# Nanobody variants against a Rhodobacterales cupin

The target is a cupin type-2 domain-containing protein from Rhodobacterales, possibly a single domain of it. The site combines several β-strands with neighbouring loops, and the binder is a 112-residue nanobody.

Target sequence: MSDYVPAEVTVFADDDRVRVTRFRFPPRGETGWHVHAHAYVVTPTVGGVLTMVDAEGNATEHTLTTGEAYYRPSGVAHNVVNLSDAVVEFVETEIK

Starting nanobody: EVQLVESGGGLVQAGGSLRLSCVASGIIIDDHILAWYRQPPGNERDWVATINGDLTIYADSVKGRFTVSRDNAKNTLYLQMNSLEPEDTATYYCWDYYDRIWGQGTLVTVSS

Folding the sequences together gives this model.
């Protein structure tokens, strides 16, 4: 049973070069199933632990540290969920 | 202002095929991540498939039977459903990842 709520999504920029989106995860927040068509940078603004679930159902925890940005390639496919009891938040910058 | 409108549902015999459509307005679908979900009677919505550009992913239960595609000129997302089974009976919804918007749904009933 899904107890998840949608993560809060705010698009700050979306042009020919970049898309900049903030994702804010309350407890049980989820992105929804998605696949990344572009490489992207994740910049945590409120660190914490998120769980990445792939299409085969494998779950992996990732710890995000506030201010420690990281790069991910295109092709990643998952649902991202916050199973912690704290808010987690990051800004995603896609490089088109 | 973003709207998604599904159509193409109906009654079909097991083993049959249907194509669902989702017409979008207020967005350009090529720039968005779009998905199909389904809600079987009395159950929660389940993810079916997602498309982003040329990339597609599918839930295991529909792989090889369902194909998600789009027609950018018509701003329309499609779900081709083949080899339908009674377990595929559900209301099918399209969903926009960035705007968090659902369509109203289209009912598919697969009879034995």
């Amino acid at each position: 049973m899904s107890d998840y709520v949608p993560a809060e999504v705010t698009v700050f920029a979306d042009d020919d070069r970049v898309r900049v989106t903030r994702f804010r995860f309350p407890p049980r927040g989820e992105t929804g199933w998605h696949v990344h068509a572009h490489a992207y940078v994740v910049t945590p603004t409120v660190g914490g632990v998120l769980t990445m679930v792939d299409a085969e159902g494998n779950a992996t925890e990732h710890t995000l540290t506030t201010g420690e940005a990281y790069y991910r390639p295109s092709g990643v496919a998952h649902n991202v969920v916050n199973l912690s009891d704290a808010v987690v938040e990051f800004v995603e910058t896609e490089i088109k | 202002e973003v709207q998604l409108v599904e159509s193409g549902g109906g009654l079909v015999q097991a083993g049959g095929s249907l194509r669902l459509s989702c017409v979008a307005s207020g967005i350009i679908i090529d720039d968005h991540i779009l998905a199909w979900y389904r809600q079987p009677p009395g159950n929660e919505r389940d993810w079916v498939a997602t498309i982003n550009g040329d990339l597609t992913i599918y839930a295991d239960s529909v792989k090889g039977r369902f194909t998600v595609s789009r027609d950018n000129a018509k701003n329309t997302l499609y779900l081709q459903m083949n080899s339908l089974e009674p377990e595929d009976t559900a209301t099918y919804y399209c969903w926009d990842y960035y705007d968090r918007i659902w369509g109203q749904g289209t009912l598919v009933t697969v009879s034995s």

All structures and outcomes here are computed and have not been tested experimentally. Numbering is sequential along each chain, with no antibody scheme applied. Edited positions belong to the binder and the residues they touch to the target. Each variant is built on the running best, initially the starting nanobody.

## D31S, I33G, T50I, Y97F

The D31 backbone hydrogen-bonds to target R19, and I33 rests against H34. T50 bonds to the W33 backbone, while Y97 contacts F23 and T31 and bonds to H34. The variant is predicted to bind the target far worse. It has no reliable placement, so the lost hydroxyls and missing isoleucine side chain are only possible causes.

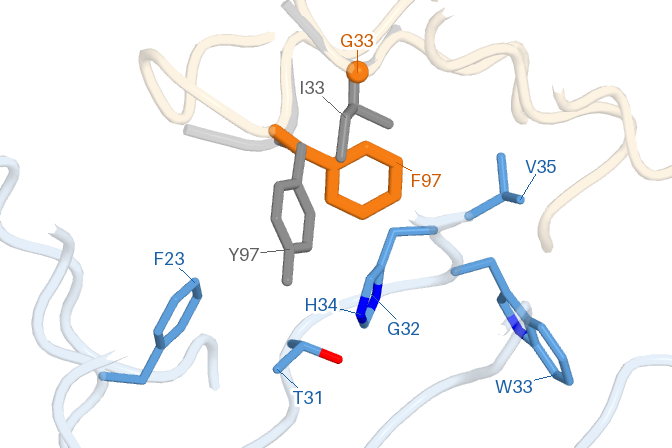
Y97F and I33G overlaid on the earlier pose, with old side chains gray, new ones orange and target residues, including F23, T31 and H34, blue. These views use one predicted model apiece and draw its polar contacts as dashes; the text goes by what most predictions agree on, which may be fewer bonds.

## Y97T, Y98R

In CDR3, Y97 lies against target F23, T31 and H34, while Y98 covers R19 and T21 and hydrogen-bonds to R19 and E94. Introducing these edits is expected to lower binding sharply. No trustworthy pose emerges. Both rings are gone, and the new arginine may be repelled by R19.

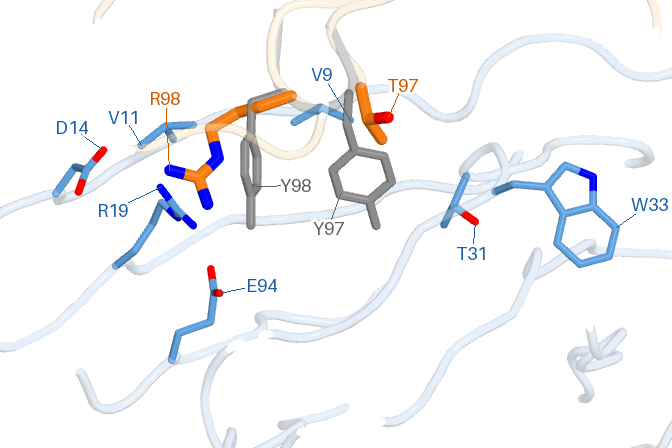
Y98R and Y97T overlaid on the earlier pose near target R19, T31 and E94.

## I29V, I57A, Y97L, R100Q

I29 has no steady contact, I57 meets target A77, and Y97 bonds to H34. R100 lies against V9 and bonds to the E30 and T31 backbones. Carrying these edits, the modelled complex appears more stable, and this becomes the running best.

L97 still contacts F23 and H34, so the tyrosine hydrogen bond seems dispensable. Q100 keeps V9 and the T31 bond and reaches P6, while A57 only grazes A77. Binder Y37, W47 and T50 gain packing with target W33, A77 and H34, respectively. The interface may settle more closely, but no single edit can be credited.

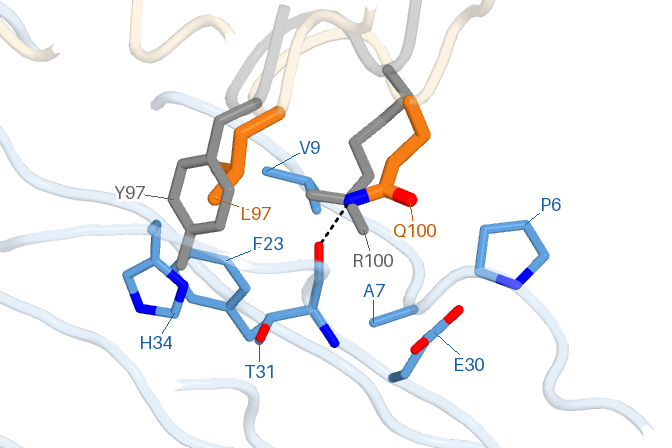
R100Q and Y97L beside target P6, V9, F23, T31 and H34.

## I33D, Y58T, Y98M, Q100V

I33 contacts target H34, Y58 brushes A55, Y98 bonds to R19 and E94, and Q100 bonds to the T31 backbone. With these edits, predicted affinity falls. D33 still meets H34 and T58 has no steady partner. M98 shifts to F23, and V100 keeps only P6 and V9. Neither side chain can reproduce the old hydrogen bonds, a plausible cost.

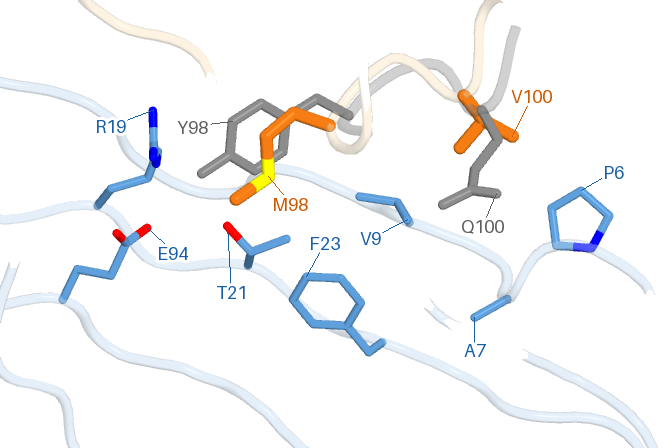
Y98M and Q100V with target P6, V9, R19, F23 and E94.

## L55I

L55 in CDR2 sits against target V35 and A37. After L55I, the binder is predicted to hold the target more tightly, and the edit is carried forward. The partners are unchanged, so the contacts do not explain the gain. Isoleucine's β-branched shape may fit this small nonpolar patch better.

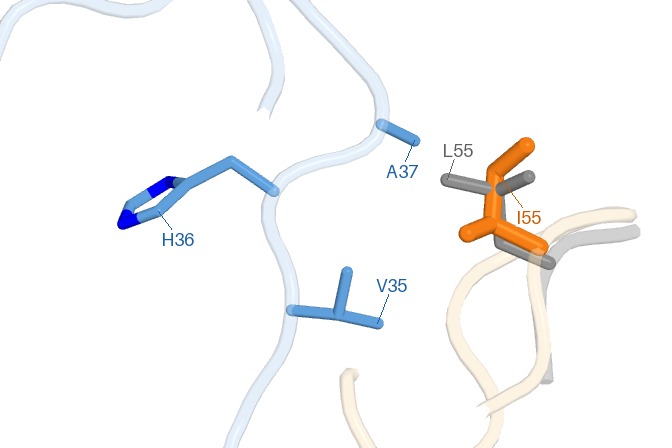
L55I beside target V35, H36 and A37.

## I33R

I33 in CDR1 leans on target H34. The I33R variant is predicted to bind about as well, and is not retained. R33 keeps H34, hydrogen-bonds to H36 and forms salt bridges with E92 and E94. Binder D31 pairs with target R19 and K96 but nears the like-charged D14, and binder Y98 loses T21. These costs, along with stripping water from charged groups, may cancel the gains.

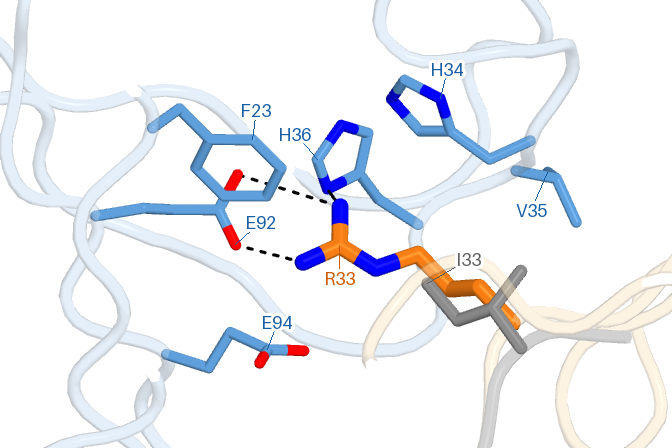
I33R with target H34, H36, E92 and E94.

## A35Y, T50S, W95N, L97Y

A35 skims target W33, and T50 bonds to the W33 backbone and contacts H34. W95 covers T31 and G32, and L97 meets F23 and H34. Introducing the set is predicted to weaken binding greatly. The binder cannot be placed with confidence. Crowding at position 35 or loss of the broad tryptophan ring could be responsible.

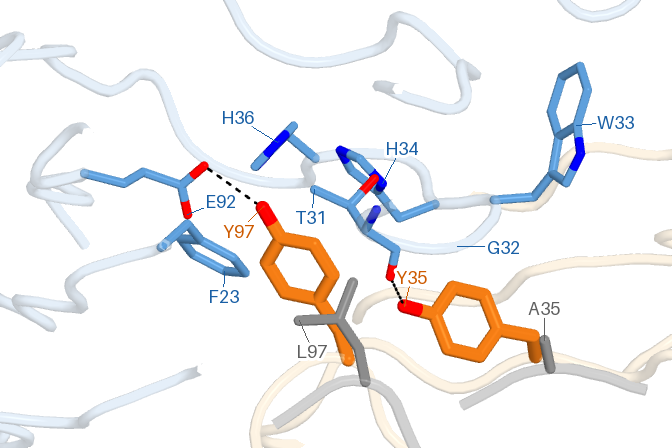
L97Y and A35Y near target F23, W33 and H34.

## I33E, W95Q, L97P, Y98V

I33 and L97 contact target H34, W95 covers T31 and G32, and Y98 spans V11, R19 and T21. Carrying these edits, the computed complex appears far less stable. Its geometry is uncertain. CDR3 loses much of its contact surface, and proline may also distort the loop.

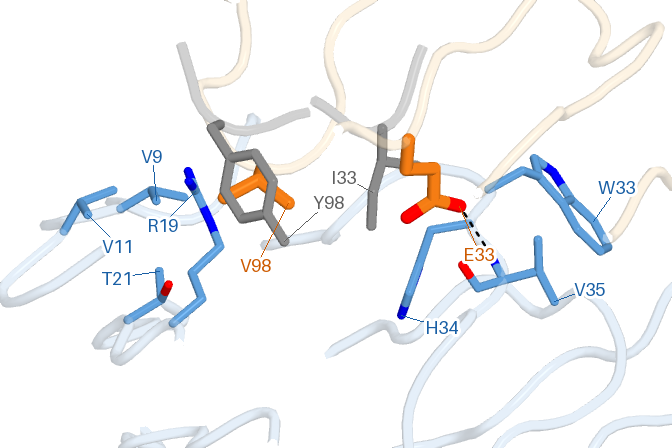
Y98V and I33E near target V11, R19, T21 and H34.

## L97G, Y98T

L97 rests against target F23 and H34, and Y98 against V11, R19 and T21. When both are replaced, expected affinity drops steeply. No dependable pose is found, probably because such small residues cannot fill the space against the target's strands.

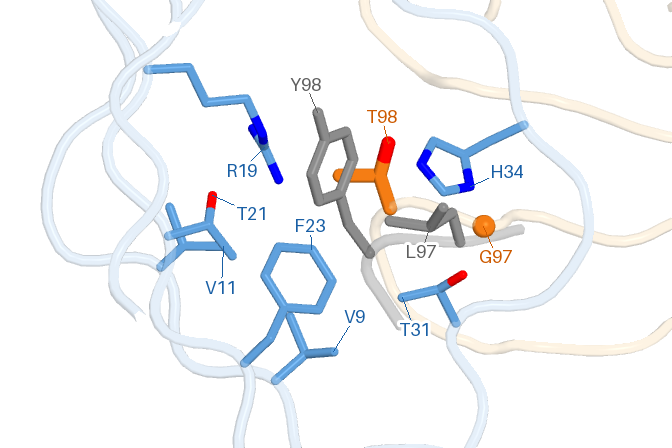
Y98T and L97G with target R19, T21, F23 and H34.

## I33Y, N52F

I33 touches target H34, and N52 hydrogen-bonds to the V35 backbone. After these edits, the predicted hold is much looser. The binding geometry remains unresolved. Phenylalanine cannot make that bond, and the added rings may crowd the target loop.

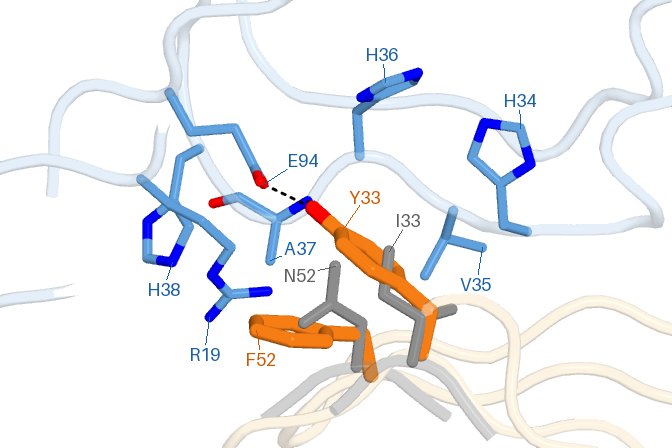
I33Y and N52F near target H34, V35 and H36.

## I33R, Y58F, L97G, Y98F

I33 and L97 meet target H34, L97 also meets F23, Y58 brushes A55, and Y98 bonds to R19 and E94. The variant is predicted to bind far worse. R33 pairs with E92 and F58 still brushes A55, but G97 loses F23 and H34. F98 keeps R19 and T21 without hydrogen bonds, and binder Q100 loses its bond to target T31. Since I33R alone is neutral, the CDR3 edits are the likelier cause.

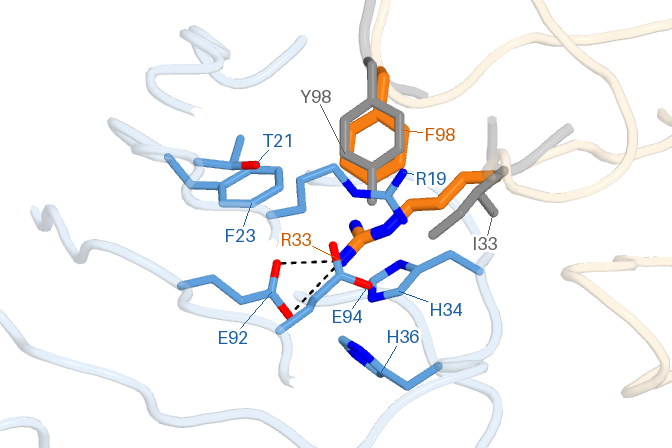
Y98F and I33R with target R19, T21, H34, E92 and E94.

## I55V, W95L

I55 contacts target V35 and A37, and W95 lies over T31 and G32. Introducing the pair is expected to reduce binding severely. V55 keeps its partners, whereas L95 has no steady contact. Binder D31, Y37 and T50 also lose interactions with target R19, W33 and H34, respectively. The tryptophan may help seat the whole interface, although its edit is not isolated.

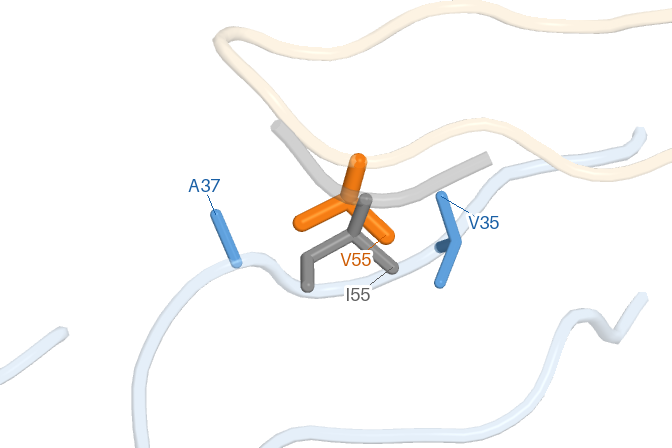
I55V beside target V35 and A37.

## Y98H

Y98 lies across target V11, R19 and T21 and hydrogen-bonds to R19 and E94. Carrying Y98H, the modelled complex appears less stable. H98 keeps V11 and R19 but loses T21 and the hydrogen bonds, and binder Q100 leaves target P6. In this setting, the shorter ring seems to fall short of tyrosine's partners.

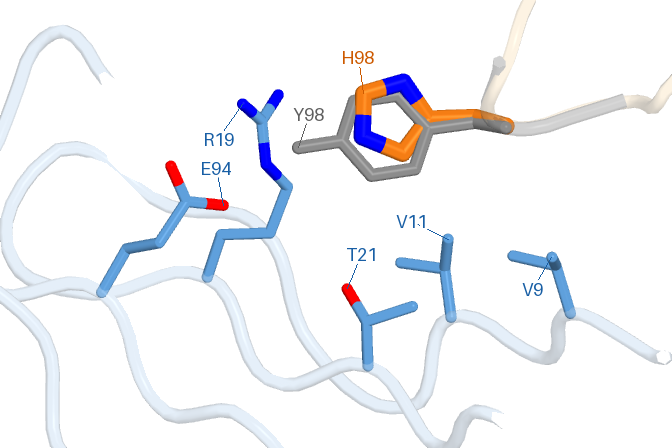
Y98H with target V11, R19, T21 and E94.

## I28T, I55L, A57V, L97Y

I28 has no steady contact, I55 meets target V35 and A37, A57 grazes A77, and L97 meets F23 and H34. With these edits, predicted affinity falls a long way. Y97 regains T31 and the H34 bond, and V57 contacts V35 and A77, but binder Y98 loses target V11 and T21. The larger residue at 97 may displace its neighbour, and I55L undoes an earlier gain.

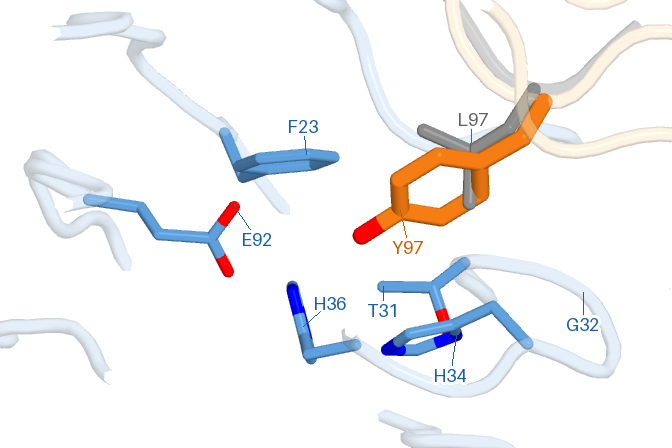
L97Y among target F23, T31 and H34.

## H32S, Y98H

H32 in CDR1 has no steady target contact, while Y98 spans target V11, R19 and T21 and bonds to R19 and E94. After both edits, the binder is predicted to grip more tightly, giving a new running best.

H98 now keeps V11, R19 and T21 and bonds to R19. Binder T50 gains target V35, and binder L97 gains target T31. Because Y98H alone is unfavorable, H32S makes the difference in this pair. S32 has no steady contact either, so it presumably acts indirectly, perhaps through loop shape.

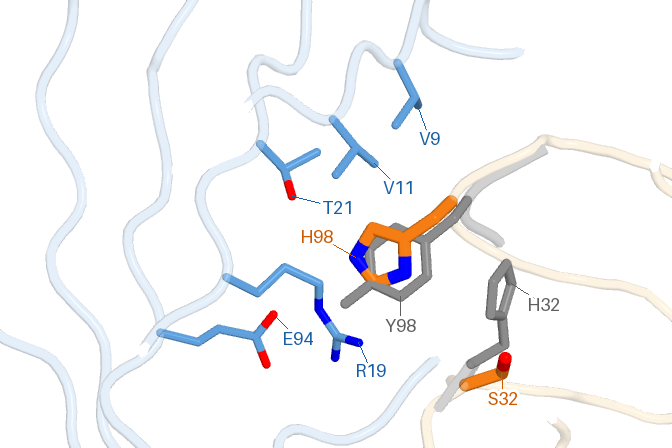
Y98H and H32S with target V11, R19 and T21.

## D30S, N52D, L97H, H98Y

D30 makes no steady contact, and N52 bonds to the target V35 backbone. L97 meets F23, T31 and H34, and H98 bonds to R19. The variant is predicted to bind much worse. No credible placement is obtained. A polar histidine beside F23 may be unsuitable, but the edits cannot be separated.

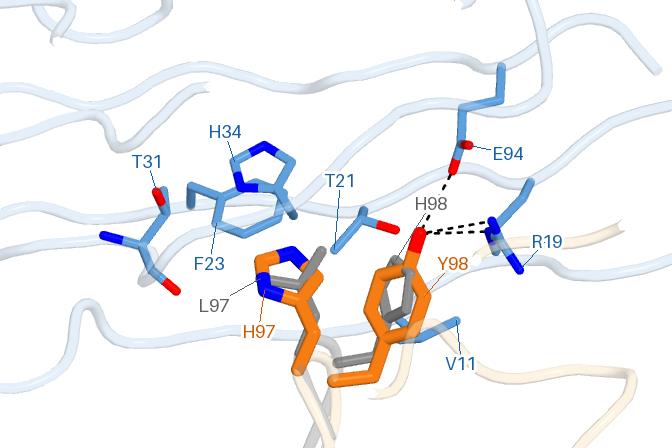
H98Y and L97H near target R19, F23, T31 and H34.

## N52D, G53S

N52 contacts target V35 and A37 and bonds to the V35 backbone, while G53 has no steady partner. Introducing the pair is predicted to raise binding, and both edits are carried forward.

D52 lies along V35, H36 and A37 and bonds to the A37 backbone instead. S53 brushes A37, and binder I33 gains target H36. The closer fit to this loop may outweigh D52's proximity to the like-charged target E94, though neither edit is tested alone.

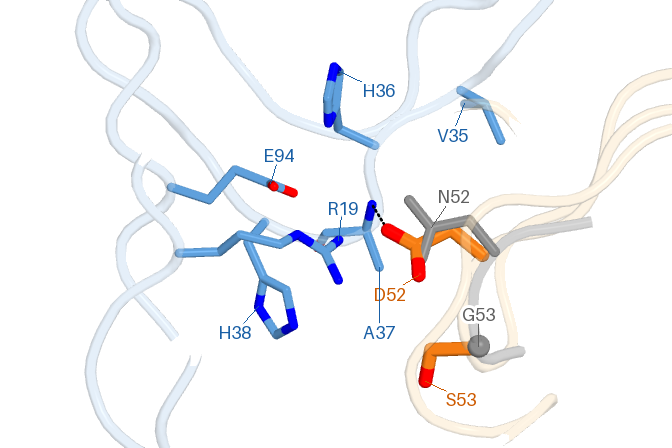
N52D and G53S with target V35, H36, A37 and E94.

## I51P, D52N, S53Y, I55N

I51 grazes target V35, D52 bonds to the A37 backbone, S53 brushes A37, and I55 covers V35 and A37. Carrying these edits, the computed complex appears far less stable. Its pose is unreliable. Proline may deform CDR2, and asparagine at 55 puts a polar group against a nonpolar patch.

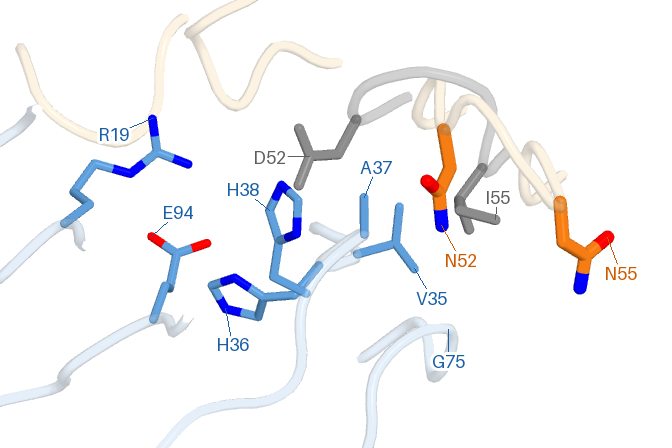
D52N and I55N overlaid on the earlier pose near target V35, H36 and A37.

## T50E, I51Y

T50 sits against target H34 and V35, and I51 lightly touches V35. With these edits, predicted affinity declines sharply. E50 keeps its partners and adds a bond to the V35 backbone, while Y51 has no steady contact. Binder D52 gains a salt bridge with target R19, but binder I33 leaves target H34 and H36, and binder D31 loses its R19 bond. The larger side chains may push CDR1 out of position.

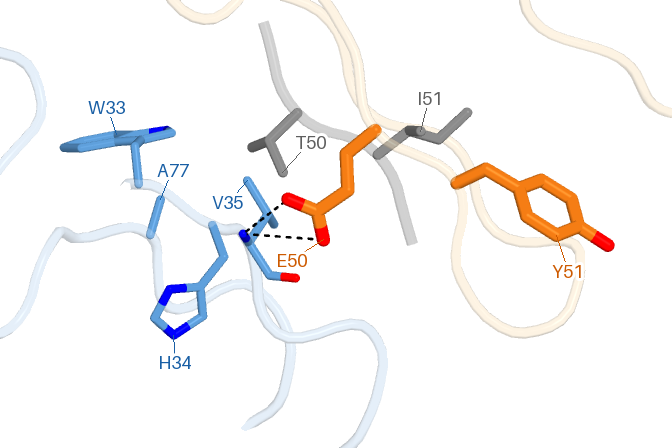
T50E and I51Y near target W33, H34 and V35.

## The final design

The best design overall is the N52D, G53S variant, which also carries I29V, H32S, L55I, I57A, Y97L, Y98H and R100Q. It is predicted to bind far better than the start, with a confidently modelled interface.

Final nanobody: EVQLVESGGGLVQAGGSLRLSCVASGIIVDDSILAWYRQPPGNERDWVATIDSDITAYADSVKGRFTVSRDNAKNTLYLQMNSLEPEDTATYYCWDLHDQIWGQGTLVTVSS

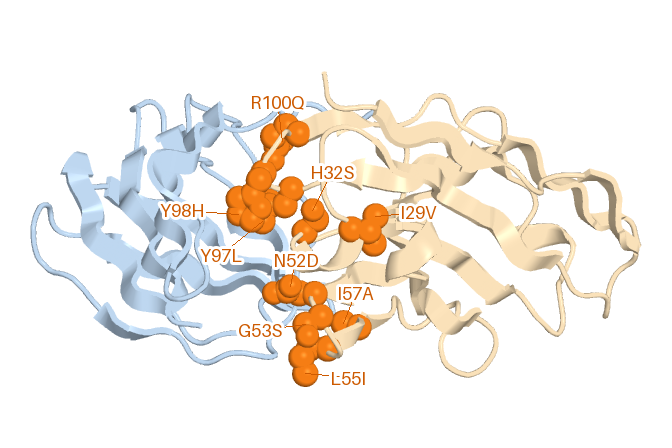
The final complex, with the target pale blue, the binder pale orange and side chains that differ from the start as orange spheres.

## What the target wants from a binder

The predictions favor a binder that follows the target's T31–A37 loop closely. Binder Y37 and W47 meet target W33, with Y37 bonding to its backbone, and a broad ring at binder 95 covers target T31 and G32. Further along, the favored residues are a compact T50, a small hydrogen-bond acceptor at 52 paired with S53, and isoleucine at 55 against target V35 and A37. Binder 33 accepts isoleucine or arginine beside target H34.

On the strand side, the predictions favor leucine at binder 97 against target F23 and H34, and a polar ring at 98 over target V11, R19 and T21: tyrosine, or histidine when accompanied by S32. Glutamine at 100 suits target P6 and V9 while bonding to the T31 backbone.

The changes to avoid, judged mostly from combined edits, are shrinking W95, placing very small residues at 97 or 98, and adding bulk at 50–52 or proline in the contact loops. Extra salt bridges and hydrogen bonds bring no predicted gain here when existing packing is lost with them.